A protein surface that mixes exposed hydrophobic side chains with charges and bare backbone poses a chemical problem: a binder must cover the nonpolar patches while compensating the polar groups it takes away from water. The site considered here, on a single-stranded DNA-binding protein from Faecalibacillus intestinalis, is such a surface, assembled from helix, strand and loop. All structures and binding effects below are predicted by computation, and none is an experimental observation.

The target sequence is MLNKAFFLGRLTKDPELTKTEKGASRTRFNIAVQKDYVQDGESVDYIPIVCWNRLAESVNLYCYKGRMVQVEAHIQTRSYNDSQGQRKFVMDIIADKVTFLGSGKKDDSSMEENTTNLDVNENSYEIKEDDINF

The starting binder, a helical miniprotein of 74 residues, is SYYTPEQPSRYLMRAFGRARSYEQMERALARAERKFAGEGGPEEVRRFFARRRRTLAELAPYYEERFAELARLQ

The two are predicted to dock like this:
């Protein structure tokens, strides 16, 4: 079954890490995604993203307000009856992979590092829930 | 300013990728802070490091477990 969504945009705020009652790490953040055209002065869609566990933790280590990211996600739907008996539907966008993008500007640190044990692309950085990212 | 959070974030991705222990991650964070937020660095860069100190401290048990696992595989 196919359930995928892809987004390219910038974080609107610094992310914050939350622990659930069961101890799972969660981060919710919005990304600003440029529209194909400007409508009524609005040029941006705000896409709410949910990250879990290792992905949530890594986003909080490496992402910041304004960082460009590519998000590969899937959509989960749920429903509940509110206190007035009305059926409410919620659509969550659950990140499966977040790629951290840069400006392409090279800022050579004075520290040279050997990366033989990990494969890290300086202009992009892929994080999946099952991956370990140091 | 000259620095935004992008440069220290890129530095930390490389440095954390090379780290072999949680203590090495802590040292890498301290080195990065001296490099990018030394005397009077931009406020957004100083805030970046303050947030990472909190996050890395919260993640200590996870990284200590992960490094112990990696050491067993080598």
């Amino acid at each position: 079954m196919l359930n995928k969504a892809f987004f390219l945009g910038r974080l609107t705020k610094d992310p914050e890490l939350t622990k659930t009652e069961k101890g799972a790490s969660r981060t919710r953040f919005n990304i600003a995604v440029q529209k194909d055209y400007v409508q009524d002065g609005e040029s941006v869609d705000y896409i709410p993203i949910v990250c879990w566990n290792r992905l949530a933790e890594s986003v909080n280590l490496y992402c910041y307000k304004g960082r460009m990211v590519q998000v590969e996600a899937h959509i989960q739907t749920r429903s509940y009856n509110d206190s007035q008996g009305q059926r409410k539907f919620v659509m969550d966008i659950i990140a499966d992979k977040v790629t951290f993008l840069g400006s392409g500007k090279k800022d050579d640190s004075s520290m040279e590092e050997n990366t033989t044990n990990l494969d890290v692309n300086e202009n992009s950085y892929e994080i999946k829930e099952d991956d370990i990212n140091f | 300013s000259y620095y935004t959070p992008e440069q220290p974030s890129r530095y930390l991705m490389r440095a954390f990728g090379r780290a072999r222990s949680y203590e090495q991650m802590e040292r890498a964070l301290a080195r990065a802070e001296r490099k990018f937020a030394g005397e009077g660095g931009p406020e957004e860069v100083r805030r970046f490091f303050a947030r990472r100190r909190r996050t890395l401290a919260e993640l200590a048990p996870y990284y200590e477990e992960r490094f112990a696992e990696l050491a067993r595989l080598q």

Binder helix 1 lies against target L61, Y62, Y64 and the loop around S103. Helix 3 runs from target D14 and Y64, past L17 and E57, to F134. Each design makes one substitution in the template, the best binder so far, which at first is the starting sequence.

## Design 1: S9A

With S9A, in helix 1, predicted affinity decreases sharply. In the template, the serine packs against target Y64 and hydrogen-bonds to R67 and the backbone of Y62. Alanine lacks the hydroxyl for these bonds, which probably explains the loss, although the variant cannot be placed reliably enough to inspect its contacts.

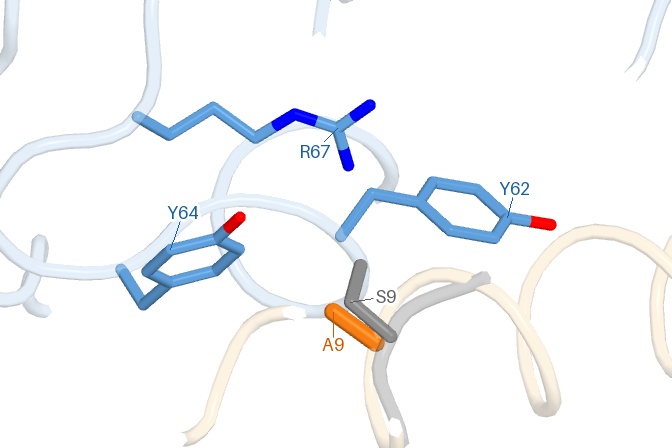
S9A near target Y62, Y64 and R67, with the old side chain in gray, the new one in orange and target residues in blue. Throughout, dashed lines are the polar contacts of just the one model drawn; the text goes by what most predictions agree on, which may be fewer bonds.

## Design 2: R66M

Substituting R66M in helix 3 brings a large decrease in predicted affinity. The arginine rests against target F134. Methionine is also long and flexible, but lacks the charged guanidinium group, so a nonpolar chain alone appears insufficient. No dependable binding arrangement emerges to test that reading.

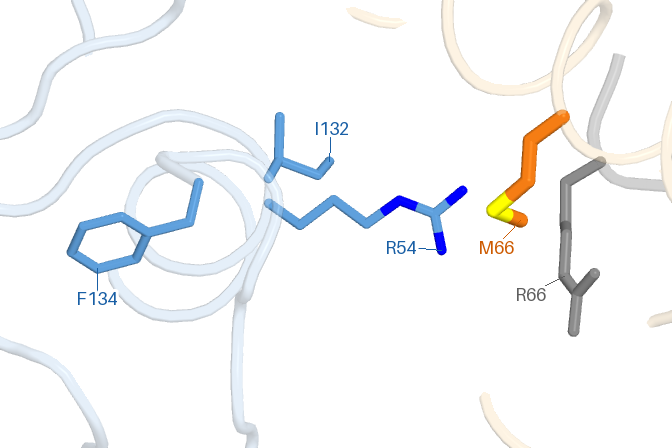
R66M with target R54, I132 and F134.

## Design 3: R66H

Predicted affinity decreases with R66H. Histidine leaves target F134 to pack against N133 and hydrogen-bond to its backbone, and binder L70 loses F134 as well. The new bond apparently does not repay the lost packing.

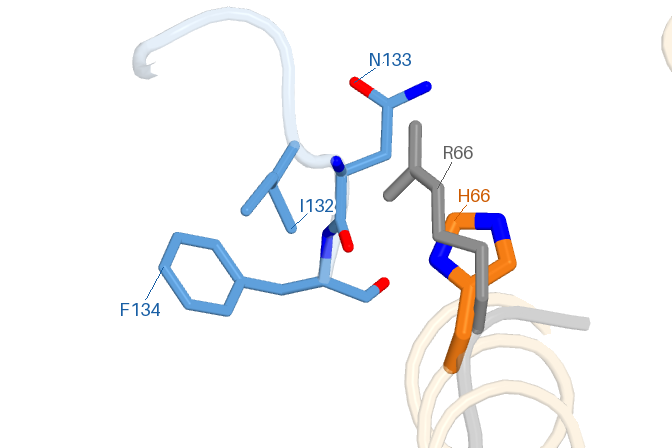
R66H with target I132, N133 and F134.

## Design 4: R51Q

R51Q, in helix 3, leaves predicted affinity essentially unchanged. The arginine forms salt bridges with target D14 and E16, whereas glutamine only grazes D14, and binder L70 again comes away from F134. Surface salt bridges often gain little over hydration of the separate charges, which may be the case here. The template keeps R51.

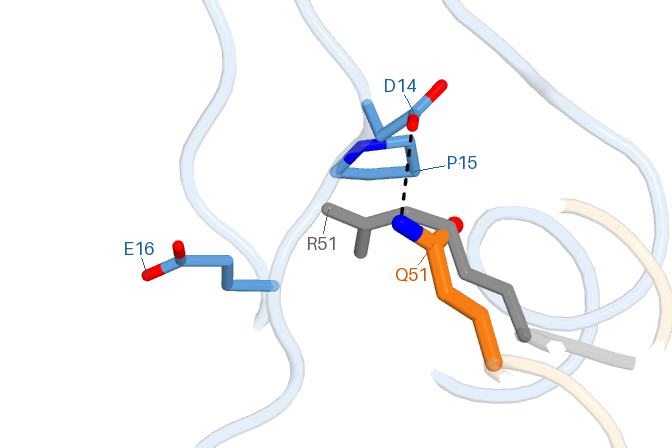
R51Q with target D14, P15 and E16.

## Design 5: P5W

For P5W, in helix 1, the decrease in predicted affinity is large. Proline lays its compact ring against target Y64. Tryptophan may be too bulky for this spot, or the helix may need proline's rigidity. The variant's placement is too uncertain to distinguish the two.

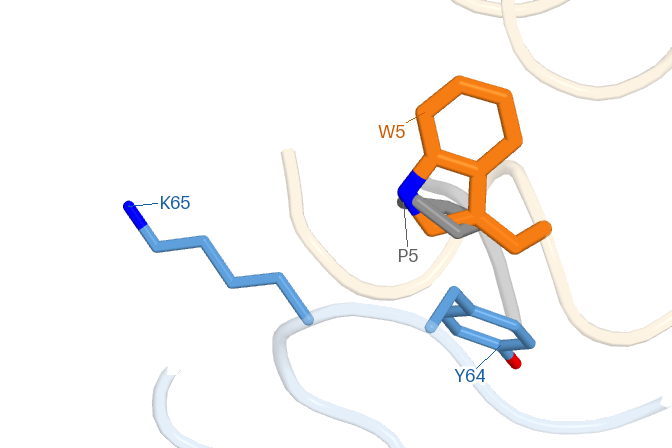
P5W with target Y64 and K65.

## Design 6: Q7E

Introducing Q7E into helix 1 decreases predicted affinity. Glutamine lightly brushes target D107, while glutamate holds no lasting contact and the binder shifts. Repulsion between the new carboxylate and the aspartate is a plausible cause.

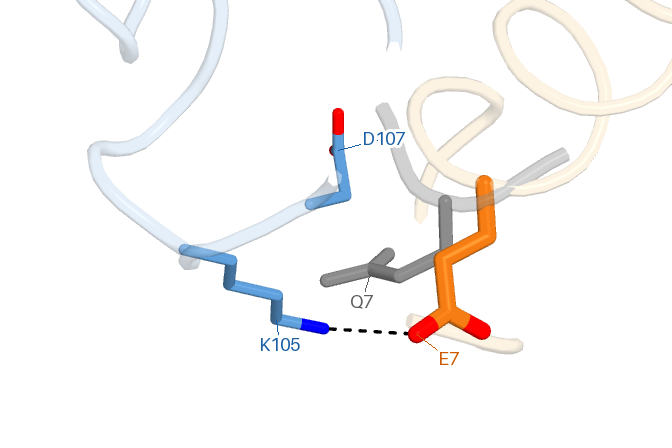
Q7E with target K105 and D107.

## Design 7: E58M

With E58M, in helix 3, predicted affinity increases. Glutamate makes only glancing contact with target L17, but methionine packs against it as the binder adjusts its position. A flexible nonpolar side chain suits an exposed leucine better than a carboxylate does, and covering it is the likely benefit. This design becomes the template, and M58 is carried forward.

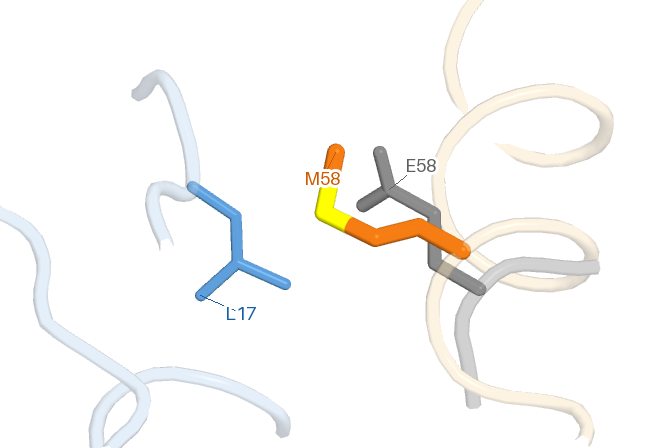
E58M with target L17.

## Design 8: E6M

Predicted affinity decreases steeply on making E6M in helix 1. Glutamate lies against target G102 and S103, hydrogen-bonding to the side chain and backbone of S103. Methionine cannot reproduce this and merely skims Y64 and G102. The binder moves, losing contacts from its Q7 to target D107 and its R47 to target D14, while binder Y62 gains a hydrogen bond to the backbone of target G23. This loop seems to need a polar partner.

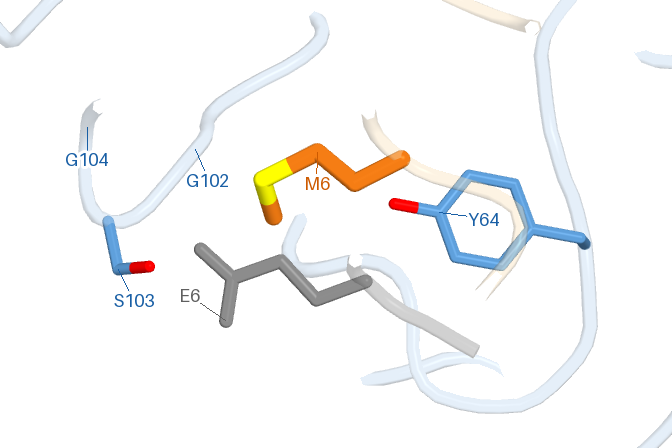
E6M with target Y64, G102, S103 and G104.

## Design 9: R66F

R66F causes a large decrease in predicted affinity. In the current template, R66 packs against target R54 despite their like charges. Phenylalanine finds no stable partner. As the binder shifts, its E6 leaves target G102, and its L59 gains the contact with target L61 that its F16 loses. Removing an apparent repulsion therefore need not help.

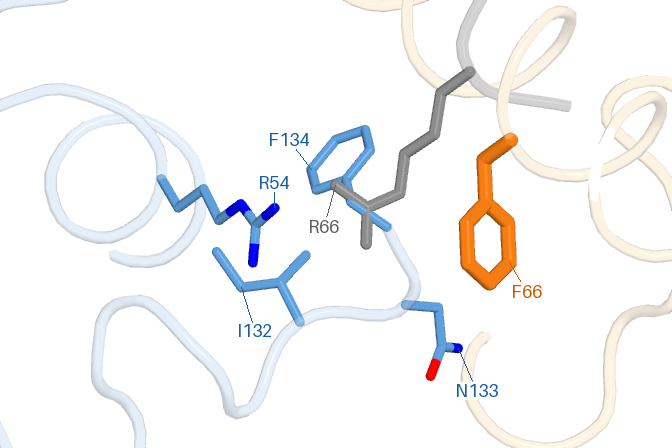
R66F with target R54, I132, N133 and F134.

## Design 10: Y3F

The substitution Y3F, in the loop before helix 1, greatly decreases predicted affinity. Tyrosine hydrogen-bonds to target D108, whereas phenylalanine, lacking the hydroxyl, has no persistent contact. The binder shifts, its Q7 leaves target D107, and its S9 loses the bonds to target Y62 and R67. The hydroxyl may help hold this whole end of the binder in register.

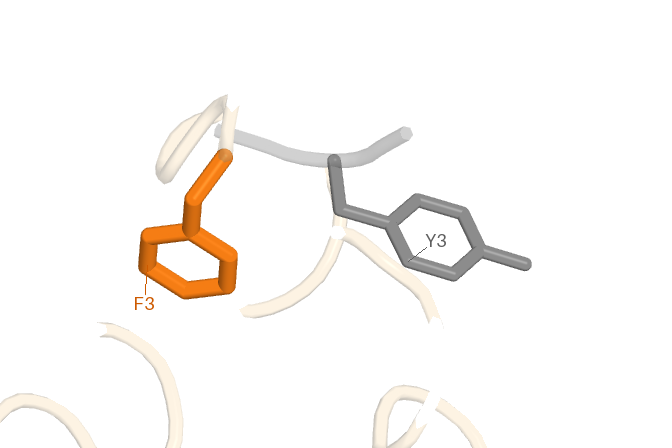
Y3F, with the old binder superimposed on the new pose and no target residue near enough to draw.

## Design 11: R66V

A decrease in predicted affinity follows R66V. The short valine makes no consistent contact, although binder Y62 takes over the packing against target R54. Methionine, histidine, phenylalanine and valine all fall short of arginine, suggesting that its combination of reach and charge matters. The contacts do not explain why the penalties differ in size.

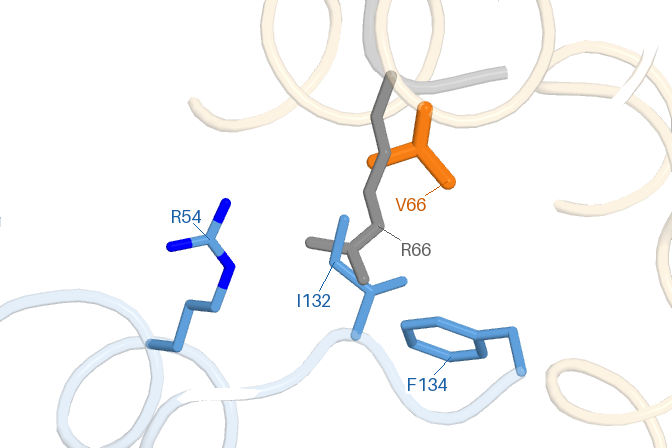
R66V with target R54, I132 and F134.

## Design 12: L59V

When L59V shortens a side chain in helix 3, predicted affinity decreases. Leucine spans target L17 and E57, but valine reaches only E57. The binder shifts: its M58 and Y62 gain target T18 and R54, respectively, while its E6 and Q7 lose G102 and D107. As in design 7, covering L17 appears to be valuable.

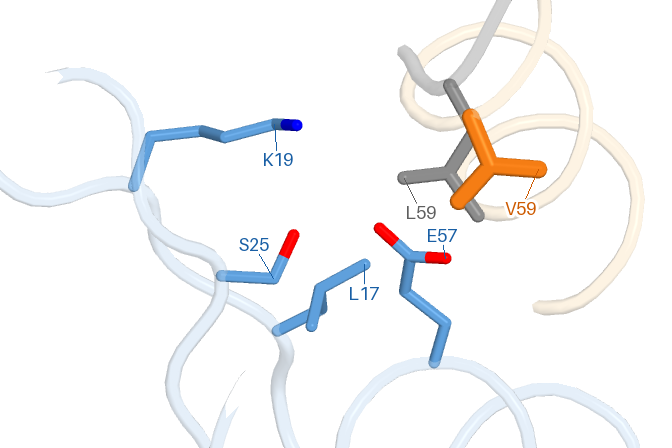
L59V with target L17, K19, S25 and E57.

## Design 13: E6D

E6D decreases predicted affinity by a wide margin. Aspartate still packs against target G102 and forms a salt bridge with R67, but gives up the hydrogen bonds to S103. Methionine loses these too, so the position probably needs both the carboxylate and the length of glutamate. Conserving charge is not enough.

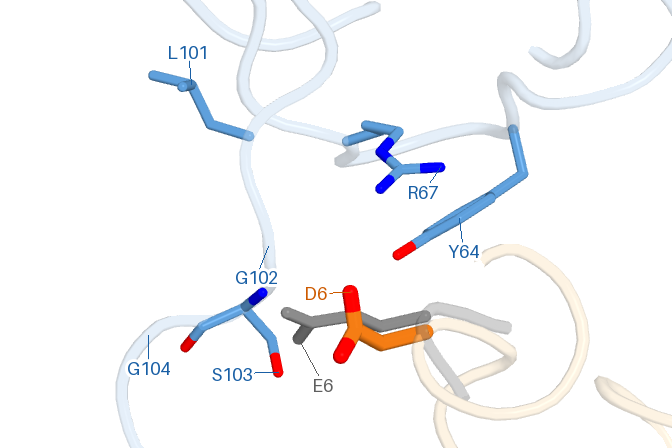
E6D with target Y64, R67, L101, G102, S103 and G104.

## Design 14: T55I

Predicted affinity increases with T55I, in helix 3. Both residues pack against target N60 and L61, but isoleucine replaces the hydroxyl with hydrocarbon, presumably a better match for the leucine. Farther away, binder M25 gains target F134, and binder Y63 packs against and hydrogen-bonds to target E57, while the Q7 contact with D107 and the R47 salt bridge with D14 lapse. The benefit may thus be partly indirect. This design, carrying I55 and M58, becomes the template.

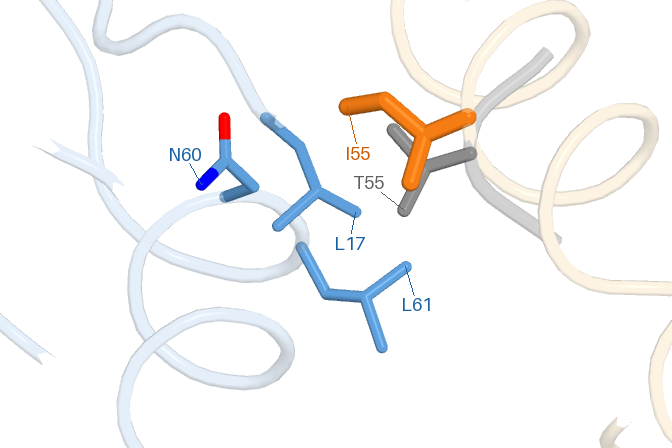
T55I with target L17, N60 and L61.

## Design 15: K35R

Little changes in predicted affinity with K35R, in helix 2. Lysine scarcely meets target D108. Arginine hydrogen-bonds to that residue's backbone, and binder Q7 regains target D107. These peripheral contacts seem to add little, and the template keeps K35.

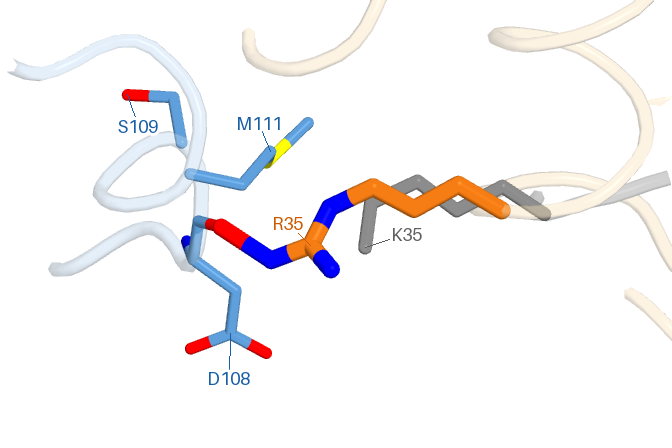
K35R with target D108, S109 and M111.

## Design 16: F16A

Truncation by F16A, in helix 1, produces a large decrease in predicted affinity. The phenyl ring covers target L61 and Y62, whereas alanine retains only Y62. The binder shifts, its S9 gains target Y64, and its R10 and M25 lose target Y125 and F134, respectively. The ring probably both buries nonpolar surface and steadies neighboring contacts.

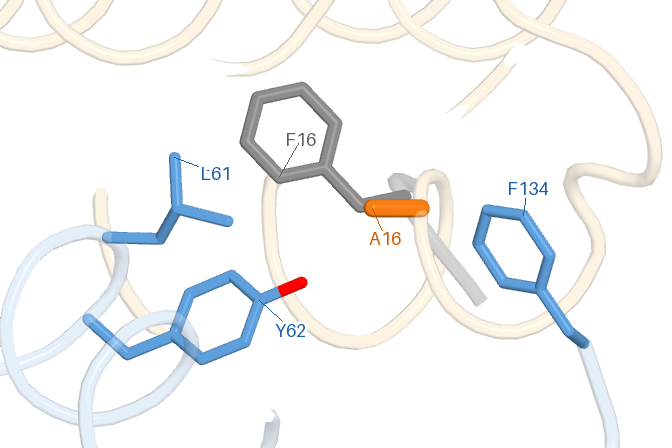
F16A with target L61, Y62 and F134.

## Design 17: F48R

With F48R, in helix 3, predicted affinity decreases greatly. Arginine packs against target Y64, as phenylalanine does, but its surroundings change. Binder R52 loses hydrogen bonds to the backbone of target N60 and C63, and binder M25 leaves target F134. New contacts from binder E6, S9 and R51 to target Y64, Y62 and N60, respectively, do not compensate. A charge beside R52 may disturb an arrangement that the neutral ring supports.

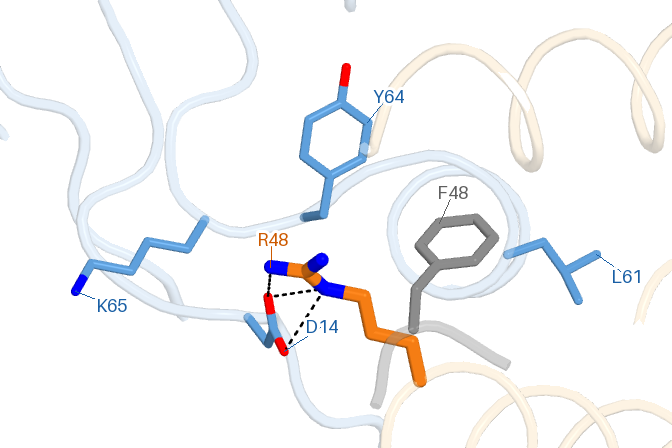
F48R with target D14, L61, Y64 and K65.

## What the target asks of a binder

The best binder is design 14, which combines E58M and T55I. Its predicted affinity is much higher than that of the start, and its interface is modeled with confidence.

Its sequence is SYYTPEQPSRYLMRAFGRARSYEQMERALARAERKFAGEGGPEEVRRFFARRRRILAMLAPYYEERFAELARLQ

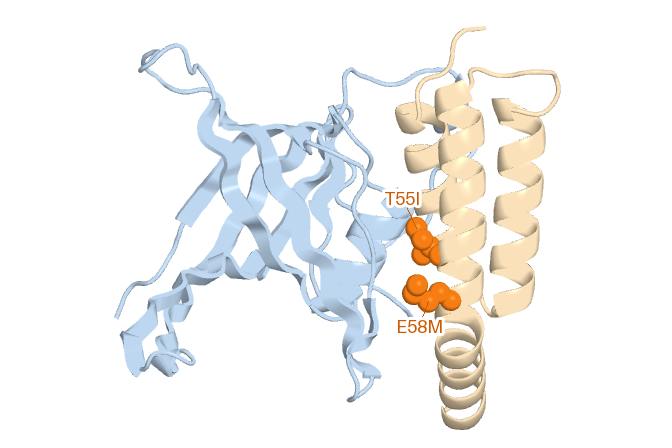
The final complex, with the target in pale blue, the binder in pale orange and the side chains that differ from the start as orange spheres.

The predictions favor nonpolar cover over target L17, L61, Y62 and Y64. Binder M58 and L59 supply it at L17, I55 at L61, F16 across L61 and Y62, and F48 and the compact P5 at Y64. Binder M13 extends this cover to target F100, L118 and Y125, although it is not tested by substitution.

Around this core, the predictions favor precisely placed polar groups: glutamate at binder position 6 for target S103, serine at 9 for target R67 and the Y62 backbone, and tyrosine at 3, which bonds to target D108 in an earlier template. Binder R52, also untested, engages the backbone of target N60, L61 and C63. At binder position 66, near target F134 and R54, arginine is preferred to every alternative tried.

The changes to avoid, by these predictions, are shortening binder residues 6, 16 or 59, removing the hydroxyls at 3 or 9 or the carboxylate at 6, and introducing a bulky ring at 5, an acid at 7 or an arginine at 48. The substitutions tried at 35 and 51 make little difference. The computed gains come from replacing polar side chains with hydrophobic ones where helix 3 faces the target's exposed leucines.